Target, flavodoxin: MKTVLVVYWSMSGNTELMAKKISEGADADLFTIDEISPEEALKYDKIAFGCPSMGDEFEEGEEFYQWYQNLEYQLDGKKIAIFGSYGWGSGEWMEDWEERLEEAGYDLFEEALMVNEAPGPQEEEDCFNFGKRFKDY

Starting nanobody, numbered sequentially rather than by an antibody scheme: ELQLVESGGGLVQAGGSLTVSCAASGFAIFLWVMGWSRQAPGKERELVAYIRILGHTTYEDTVKGRFTISRDNAKNTLYLQMNSLKPEDTAMYYCARREFFSSPWSYWGQGTQVTVSG

Modelled complex:
Amino acid sequence: MKTVLVVYWSMSGNTELMAKKISEGADADLFTIDEISPEEALKYDKIAFGCPSMGDEFEEGEEFYQWYQNLEYQLDGKKIAIFGSYGWGSGEWMEDWEERLEEAGYDLFEEALMVNEAPGPQEEEDCFNFGKRFKDY
Amino acid sequence: ELQLVESGGGLVQAGGSLTVSCAASGFAIFLWVMGWSRQAPGKERELVAYIRILGHTTYEDTVKGRFTISRDNAKNTLYLQMNSLKPEDTAMYYCARREFFSSPWSYWGQGTQVTVSG
């Protein structure tokens, strides 16, 4: 079991690519929400959560939220990073997520890492370096 | 059980003021983006104001400067203070919660009617 977990949900593959690069930089264990339970995720001291921006369709975010919602109340003492991709909008879902973690008093690493649409080479490098910094946090 | 209960509506003359309230139970309002929407007869529901988790507020242009959204976290209650009311503000007012990871607003209350005469 490595010191960093990267756990994510991805629909189009954009957040999956971010998760892979962050995991490489952090030398992390990498799982989807289908591959690791919340209880197993809580065994890690450093957790990076990935979820893309959802559109107006309610169901697109439900799987991640159902997995995440009970875990969220158990993040005391954890170091948390959050990341994701979006297609359109201005990152409101990530601002909501950051504010929720801050209000609860959790230890959020830096700002959320956001990428518009598919990561290009620069965004892949940014993801790798984000993971590398998170490992040392 | 999650509940939102709107109250405080009524009949008011144009130029007057009114405060509507939304009592929440089953969740802590300060952990959610909360808002007020309204629906006039024959029109679609429209968002008029919201308050973010850290307290920042945003208003629809037609109510900006006249309406103030606020919350009392200890009472778990959301408010909308409406000043300089106009007949076009006549509507059923609903409080709403923005769902996490999505853009839809959820509504569970019956709303409170605000009627502006004159």

All structures and binding changes here were computed, not measured.

The first design, S103->R in CDR3, reduced predicted target engagement relative to the starting nanobody, which remained the incumbent (the best design so far). The serine had hydrogen-bonded to target D56 and the backbone of target G55, whereas the arginine variant could not be placed reliably. A short hydroxyl probably suited this loop better than a long charged chain, even beside an aspartate.

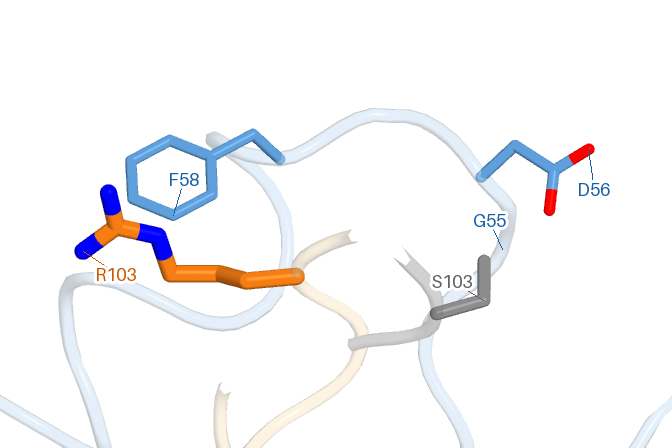
S103->R laid onto the incumbent's pose near target G55, D56 and F58, with the old side chain gray, the new one orange and target residues blue. In every panel, a dashed line is a polar contact in that particular model; the discussion ignores those that don't recur across predictions.

V33->R in CDR1 was evaluated next, and the predicted effect on binding was unfavorable. The valine had only grazed target D96. Arginine might have paired with that acid, but no dependable binding geometry emerged, so the position may have lacked room for it.

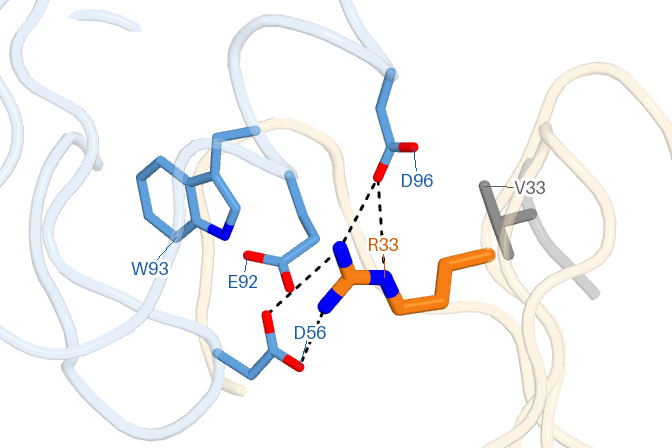
V33->R with target D56, E92, W93 and D96.

W32->Y, also in CDR1, gave a binder predicted to be looser than the incumbent. The tryptophan had rested against target R100, and the tyrosine variant's placement was uncertain. The broad indole plausibly covered the arginine better than a single ring could.

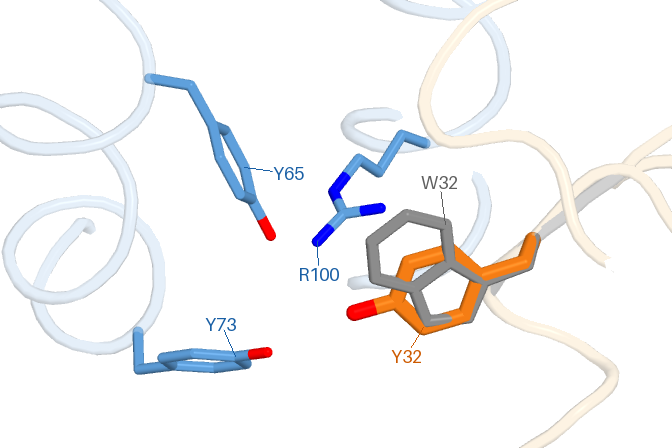
W32->Y superimposed on the incumbent's pose, with target Y65, Y73 and R100.

With I53->E in CDR2, the binder was predicted to underperform the incumbent badly. The isoleucine had nestled against target E99, R100 and E103 while making a backbone hydrogen bond to that E99. No convincing complex was found for the glutamate, which presumably replaced nonpolar packing with repulsion between acids.

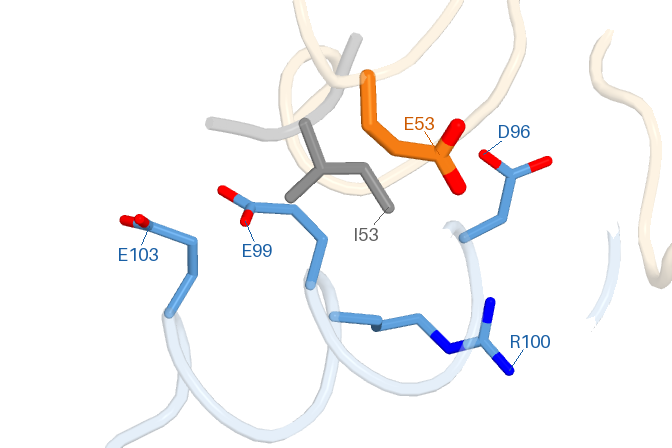
I53->E with target D96, E99, R100 and E103.

Next door, L54->Y sharply reduced modelled engagement. The leucine had both leaned on target E99 and hydrogen-bonded to it through the backbone. The variant had no trustworthy pose, but a rigid, bulky ring may have been hard to fit so close to the target helix.

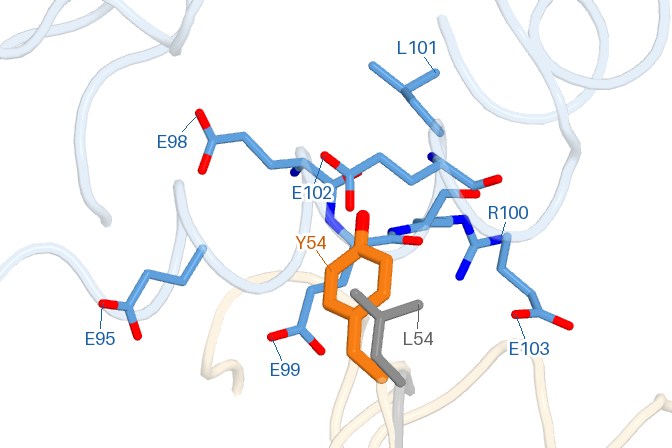
L54->Y overlaid on the incumbent's pose, with target residues including E95, E99, E102 and E103.

For the conservative mutation I53->V, the computed verdict was unfavorable. Isoleucine's contacts with target E99, R100 and E103 gave way to an uncertain arrangement. Valine is also nonpolar and branched but one carbon smaller, which suggested that filling this space mattered as well as polarity.

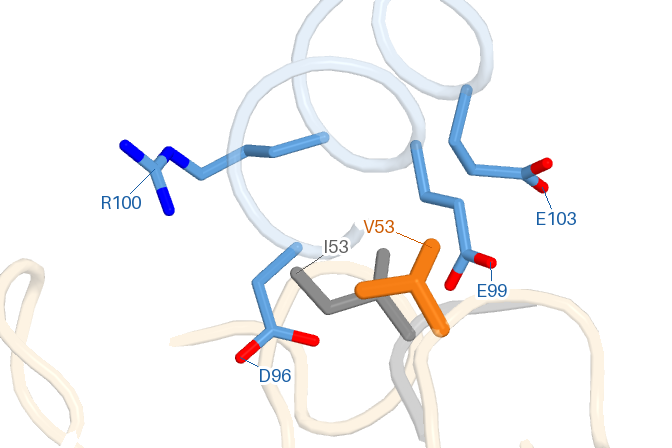
I53->V with target D96, E99, R100 and E103.

L54->K was expected to bind more loosely than the incumbent. Lysine offered a charge complementary to the nearby glutamates, yet no clear pose replaced leucine's fit against target E99. Compact nonpolar packing seemed to be worth more here than charge.

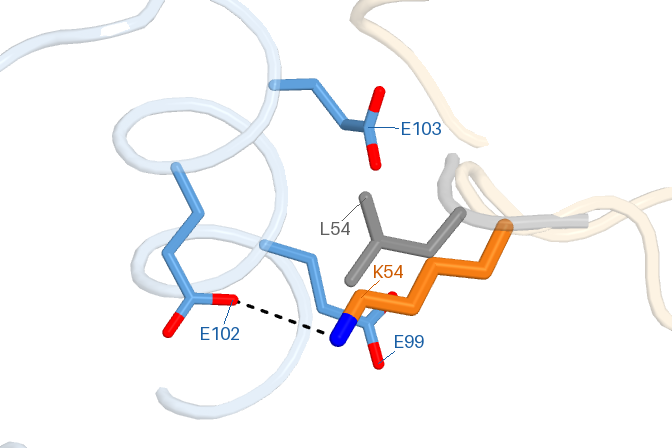
L54->K with target E99, E102 and E103.

With F30->M in CDR1, the binder roughly matched the incumbent in predicted binding, and the mutation was not kept. Methionine lay against target E103 as phenylalanine had, although the backbone hydrogen bond from binder L54 to target E99 disappeared. The contact at position 30 apparently did not require a ring.

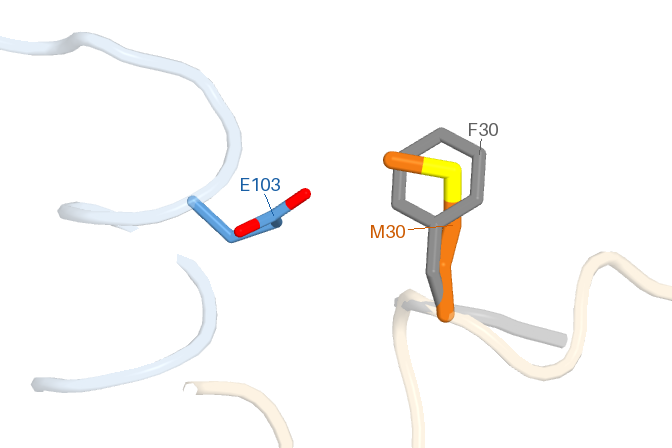
F30->M beside target E103.

P104->R in CDR3 improved predicted engagement, and this design became the incumbent. Proline had only brushed target D56, while arginine settled against target F58. Elsewhere, binder L31 gained contact with target Y73, and binder W32 with target Y65. The benefit could have come from the new side chain or from freeing the loop of proline's backbone constraint.

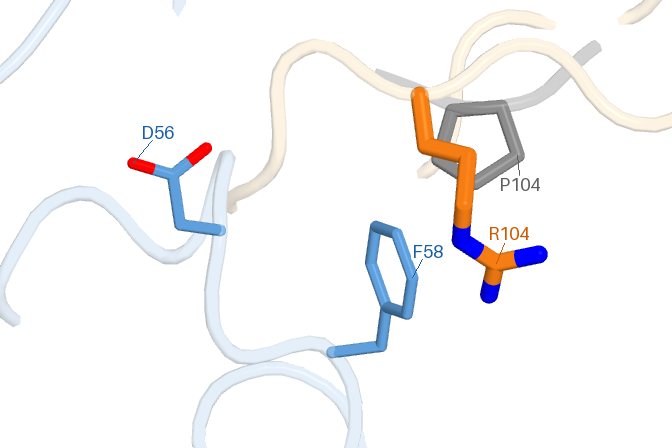
P104->R with target D56 and F58.

F30->Y was assessed on that new background, and the prediction was neutral, so phenylalanine stayed. Both rings rested on target E103, and the added hydroxyl brought no new interaction.

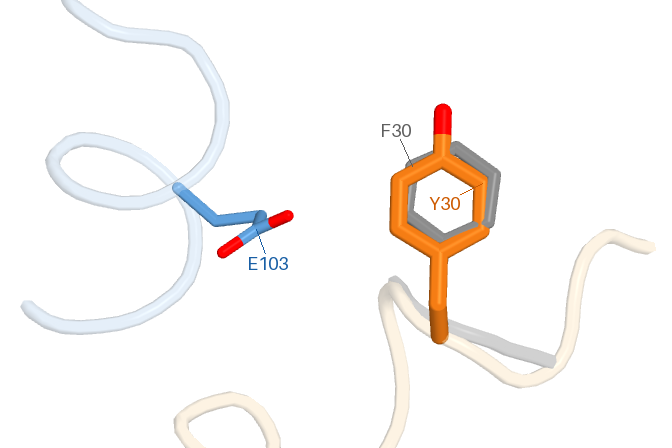
F30->Y beside target E103.

I53->T came out as a likely looser binder in the modelling. In the incumbent, isoleucine touched target D96, E99, R100 and E103 and retained its backbone hydrogen bond, while the threonine variant could not be positioned with confidence. As threonine is smaller and more polar, this again pointed to a need for nonpolar bulk.

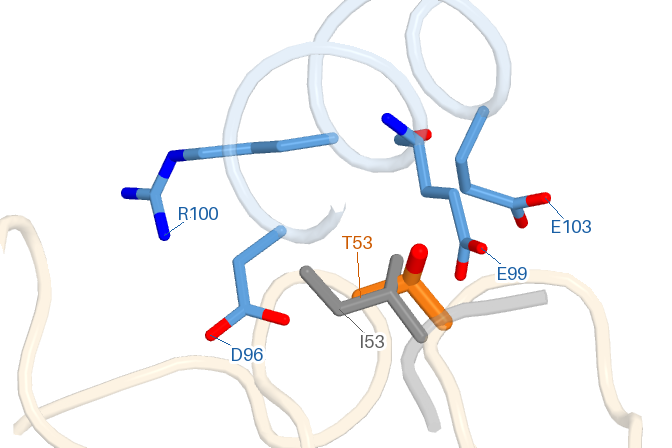
I53->T with target D96, E99, R100 and E103.

With R104->V in place, predicted binding was on par with the incumbent, which kept its arginine. Valine gave up the contact with target F58 and found no steady partner. Binder E99 picked up F58 instead, and binder R98 lost contact with target E92. Since valine served about as well, the earlier gain probably owed more to removing proline than to adding arginine.

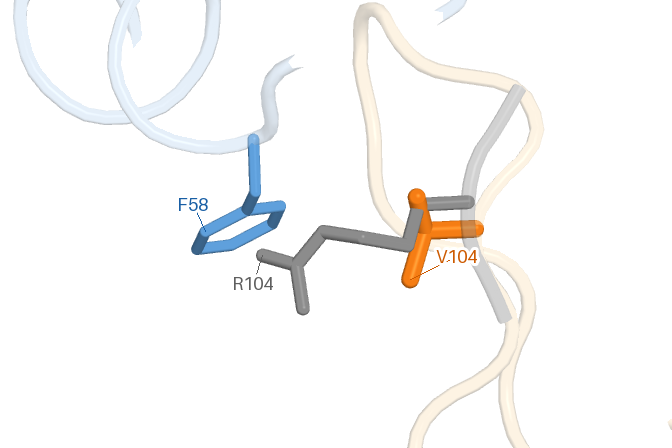
R104->V beside target F58.

V33->K lowered computed engagement relative to the incumbent. Valine's glancing contact with target D96 was again exchanged for an unresolved pose. Both long cations had now fared worse here, consistent with a position that needed a compact side chain, though the contacts did not establish why.

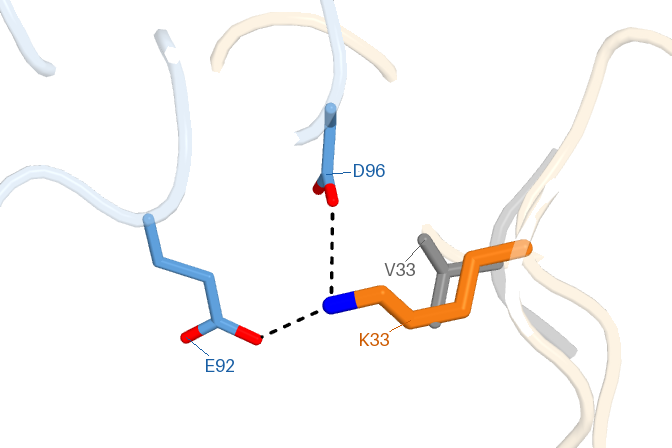
V33->K with target E92 and D96.

F100->H in CDR3 drew a strongly unfavorable prediction. The phenylalanine had sat among target Y65, Y68, D96, W97 and R100, and the histidine variant yielded no reliable complex. This largely aromatic pocket probably offered too little compensation for taking a polar imidazole out of water.

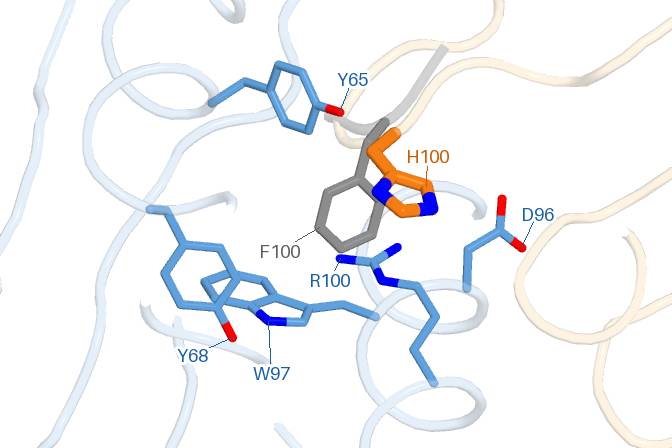
F100->H with target Y65, Y68, D96, W97 and R100.

F30->R gave a binder predicted to be tighter, and it was carried forward alongside R104. Where phenylalanine had simply touched target E103, arginine formed a salt bridge with its side chain and a hydrogen bond to its backbone. Those bonds, which neither methionine nor tyrosine had made, apparently outweighed a lost contact between binder F101 and target G61.

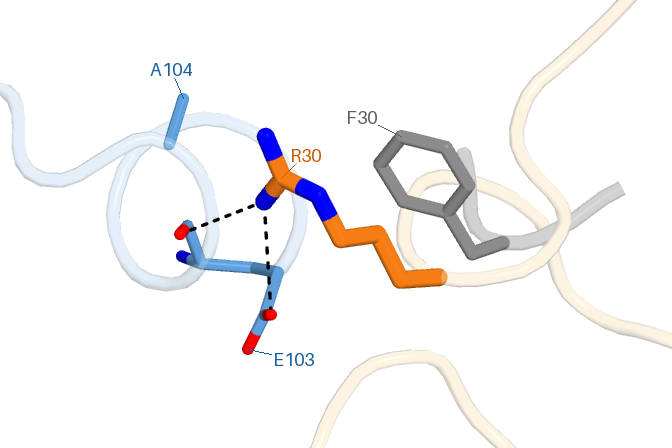
F30->R with target E103 and A104.

With L54->Q, the binder fell short of the new incumbent in predicted binding. Leucine had contacted target E99, E102 and E103. Glutamine still touched target E99 and hydrogen-bonded to E102, but it lost the backbone bond to E99 and the packing against the other two glutamates. The new polar bond seemed a poor trade for leucine's fit.

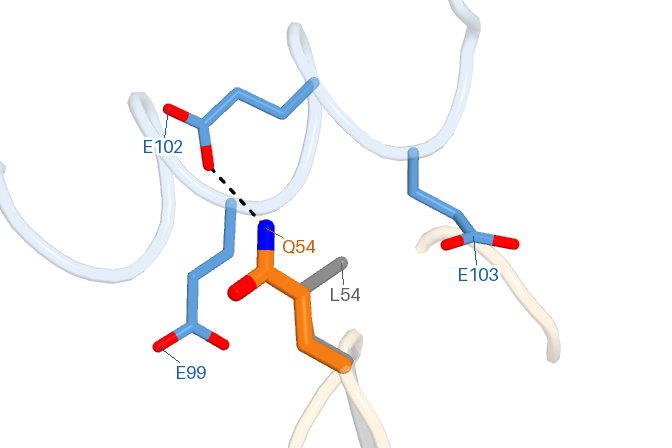
L54->Q with target E99, E102 and E103.

F100->L greatly improved modelled engagement and joined R30 and R104 in the incumbent. Leucine kept the contacts with target Y65, D96, W97 and R100 but no longer reached Y68, and binder L54 lost contact with target E102. These losses did not explain the gain. Possibly a smaller, more adaptable hydrophobe sat in the pocket with less strain.

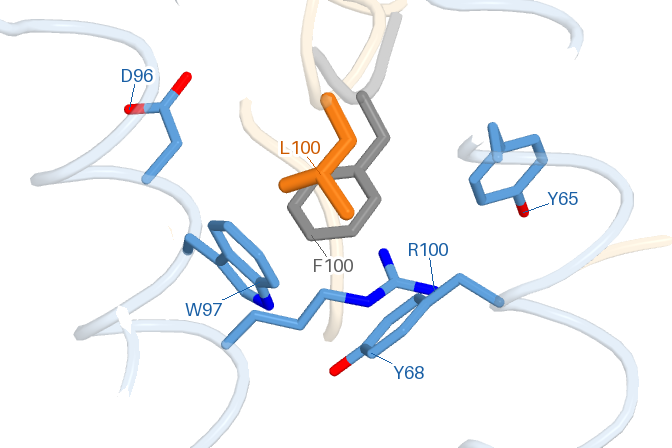
F100->L with target Y65, Y68, D96, W97 and R100.

L100->H was evaluated against that design, and the computed effect was strongly unfavorable. Histidine touched and hydrogen-bonded to target R100 but abandoned target Y65, D96 and W97. Binder L31 also lost its backbone bond to target R100, and binder W32 lost target Y65 and R100, although binder F101 gained target W93. A polar ring here appeared to withdraw from the pocket and unsettle CDR1 as well.

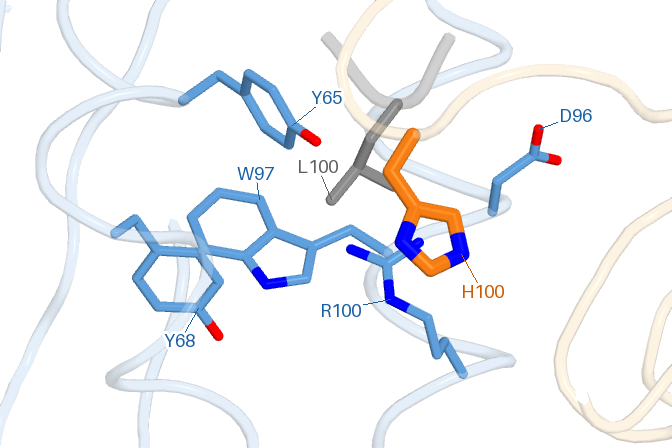
L100->H with target Y65, Y68, D96, W97 and R100.

The best design overall combined F30->R, F100->L and P104->R. It had a confidently modelled interface and ranked far above the start in predicted binding.

Its sequence: ELQLVESGGGLVQAGGSLTVSCAASGFAIRLWVMGWSRQAPGKERELVAYIRILGHTTYEDTVKGRFTISRDNAKNTLYLQMNSLKPEDTAMYYCARRELFSSRWSYWGQGTQVTVSG

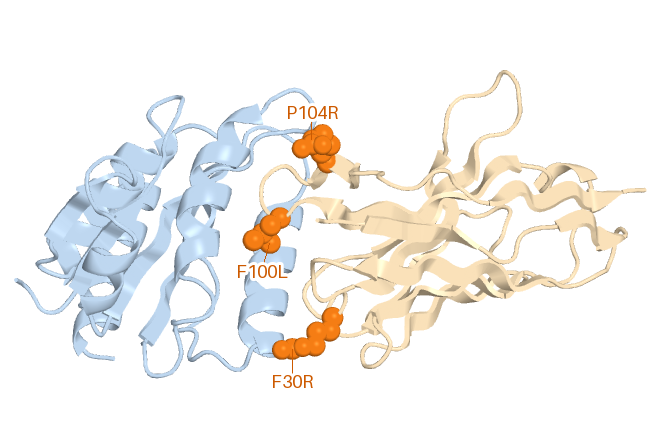
The whole final complex, with the target pale blue, the binder pale orange and the side chains that differ from the start as orange spheres.

The predictions favored a binder that put hydrophobic CDR3 side chains into flavodoxin's aromatic patch and gripped the acidic helix beside it. Binder L100 lay against target Y65, D96, W97 and R100, and leucine did much better there than phenylalanine. Binder F101 met target C51, F64, Y65, Y68 and W97. Along the helix, the preferred binder residues were a broad W32 over target R100 and Y65, and aliphatic I53 and L54, both with backbone bonds to target E99.

Positive charge was favored at particular sites. Binder R30 paired with target E103, binder R52 with target E95, D96 and E99, and binder R98 with target D96. Binder R52, R98 and F101 were never varied, nor was L31 with its backbone bond to target R100, so their importance was inferred from contacts alone.

The predictions argued against adding cations simply because the target was acidic, since they hurt at binder positions 33, 54 and 103, where valine, leucine and serine were preferred. They also disfavored histidine at 100, tyrosine at 32, smaller or polar residues at 53, and tyrosine or glutamine at 54. At 104, arginine and valine served about equally, and proline appeared to be the residue to avoid.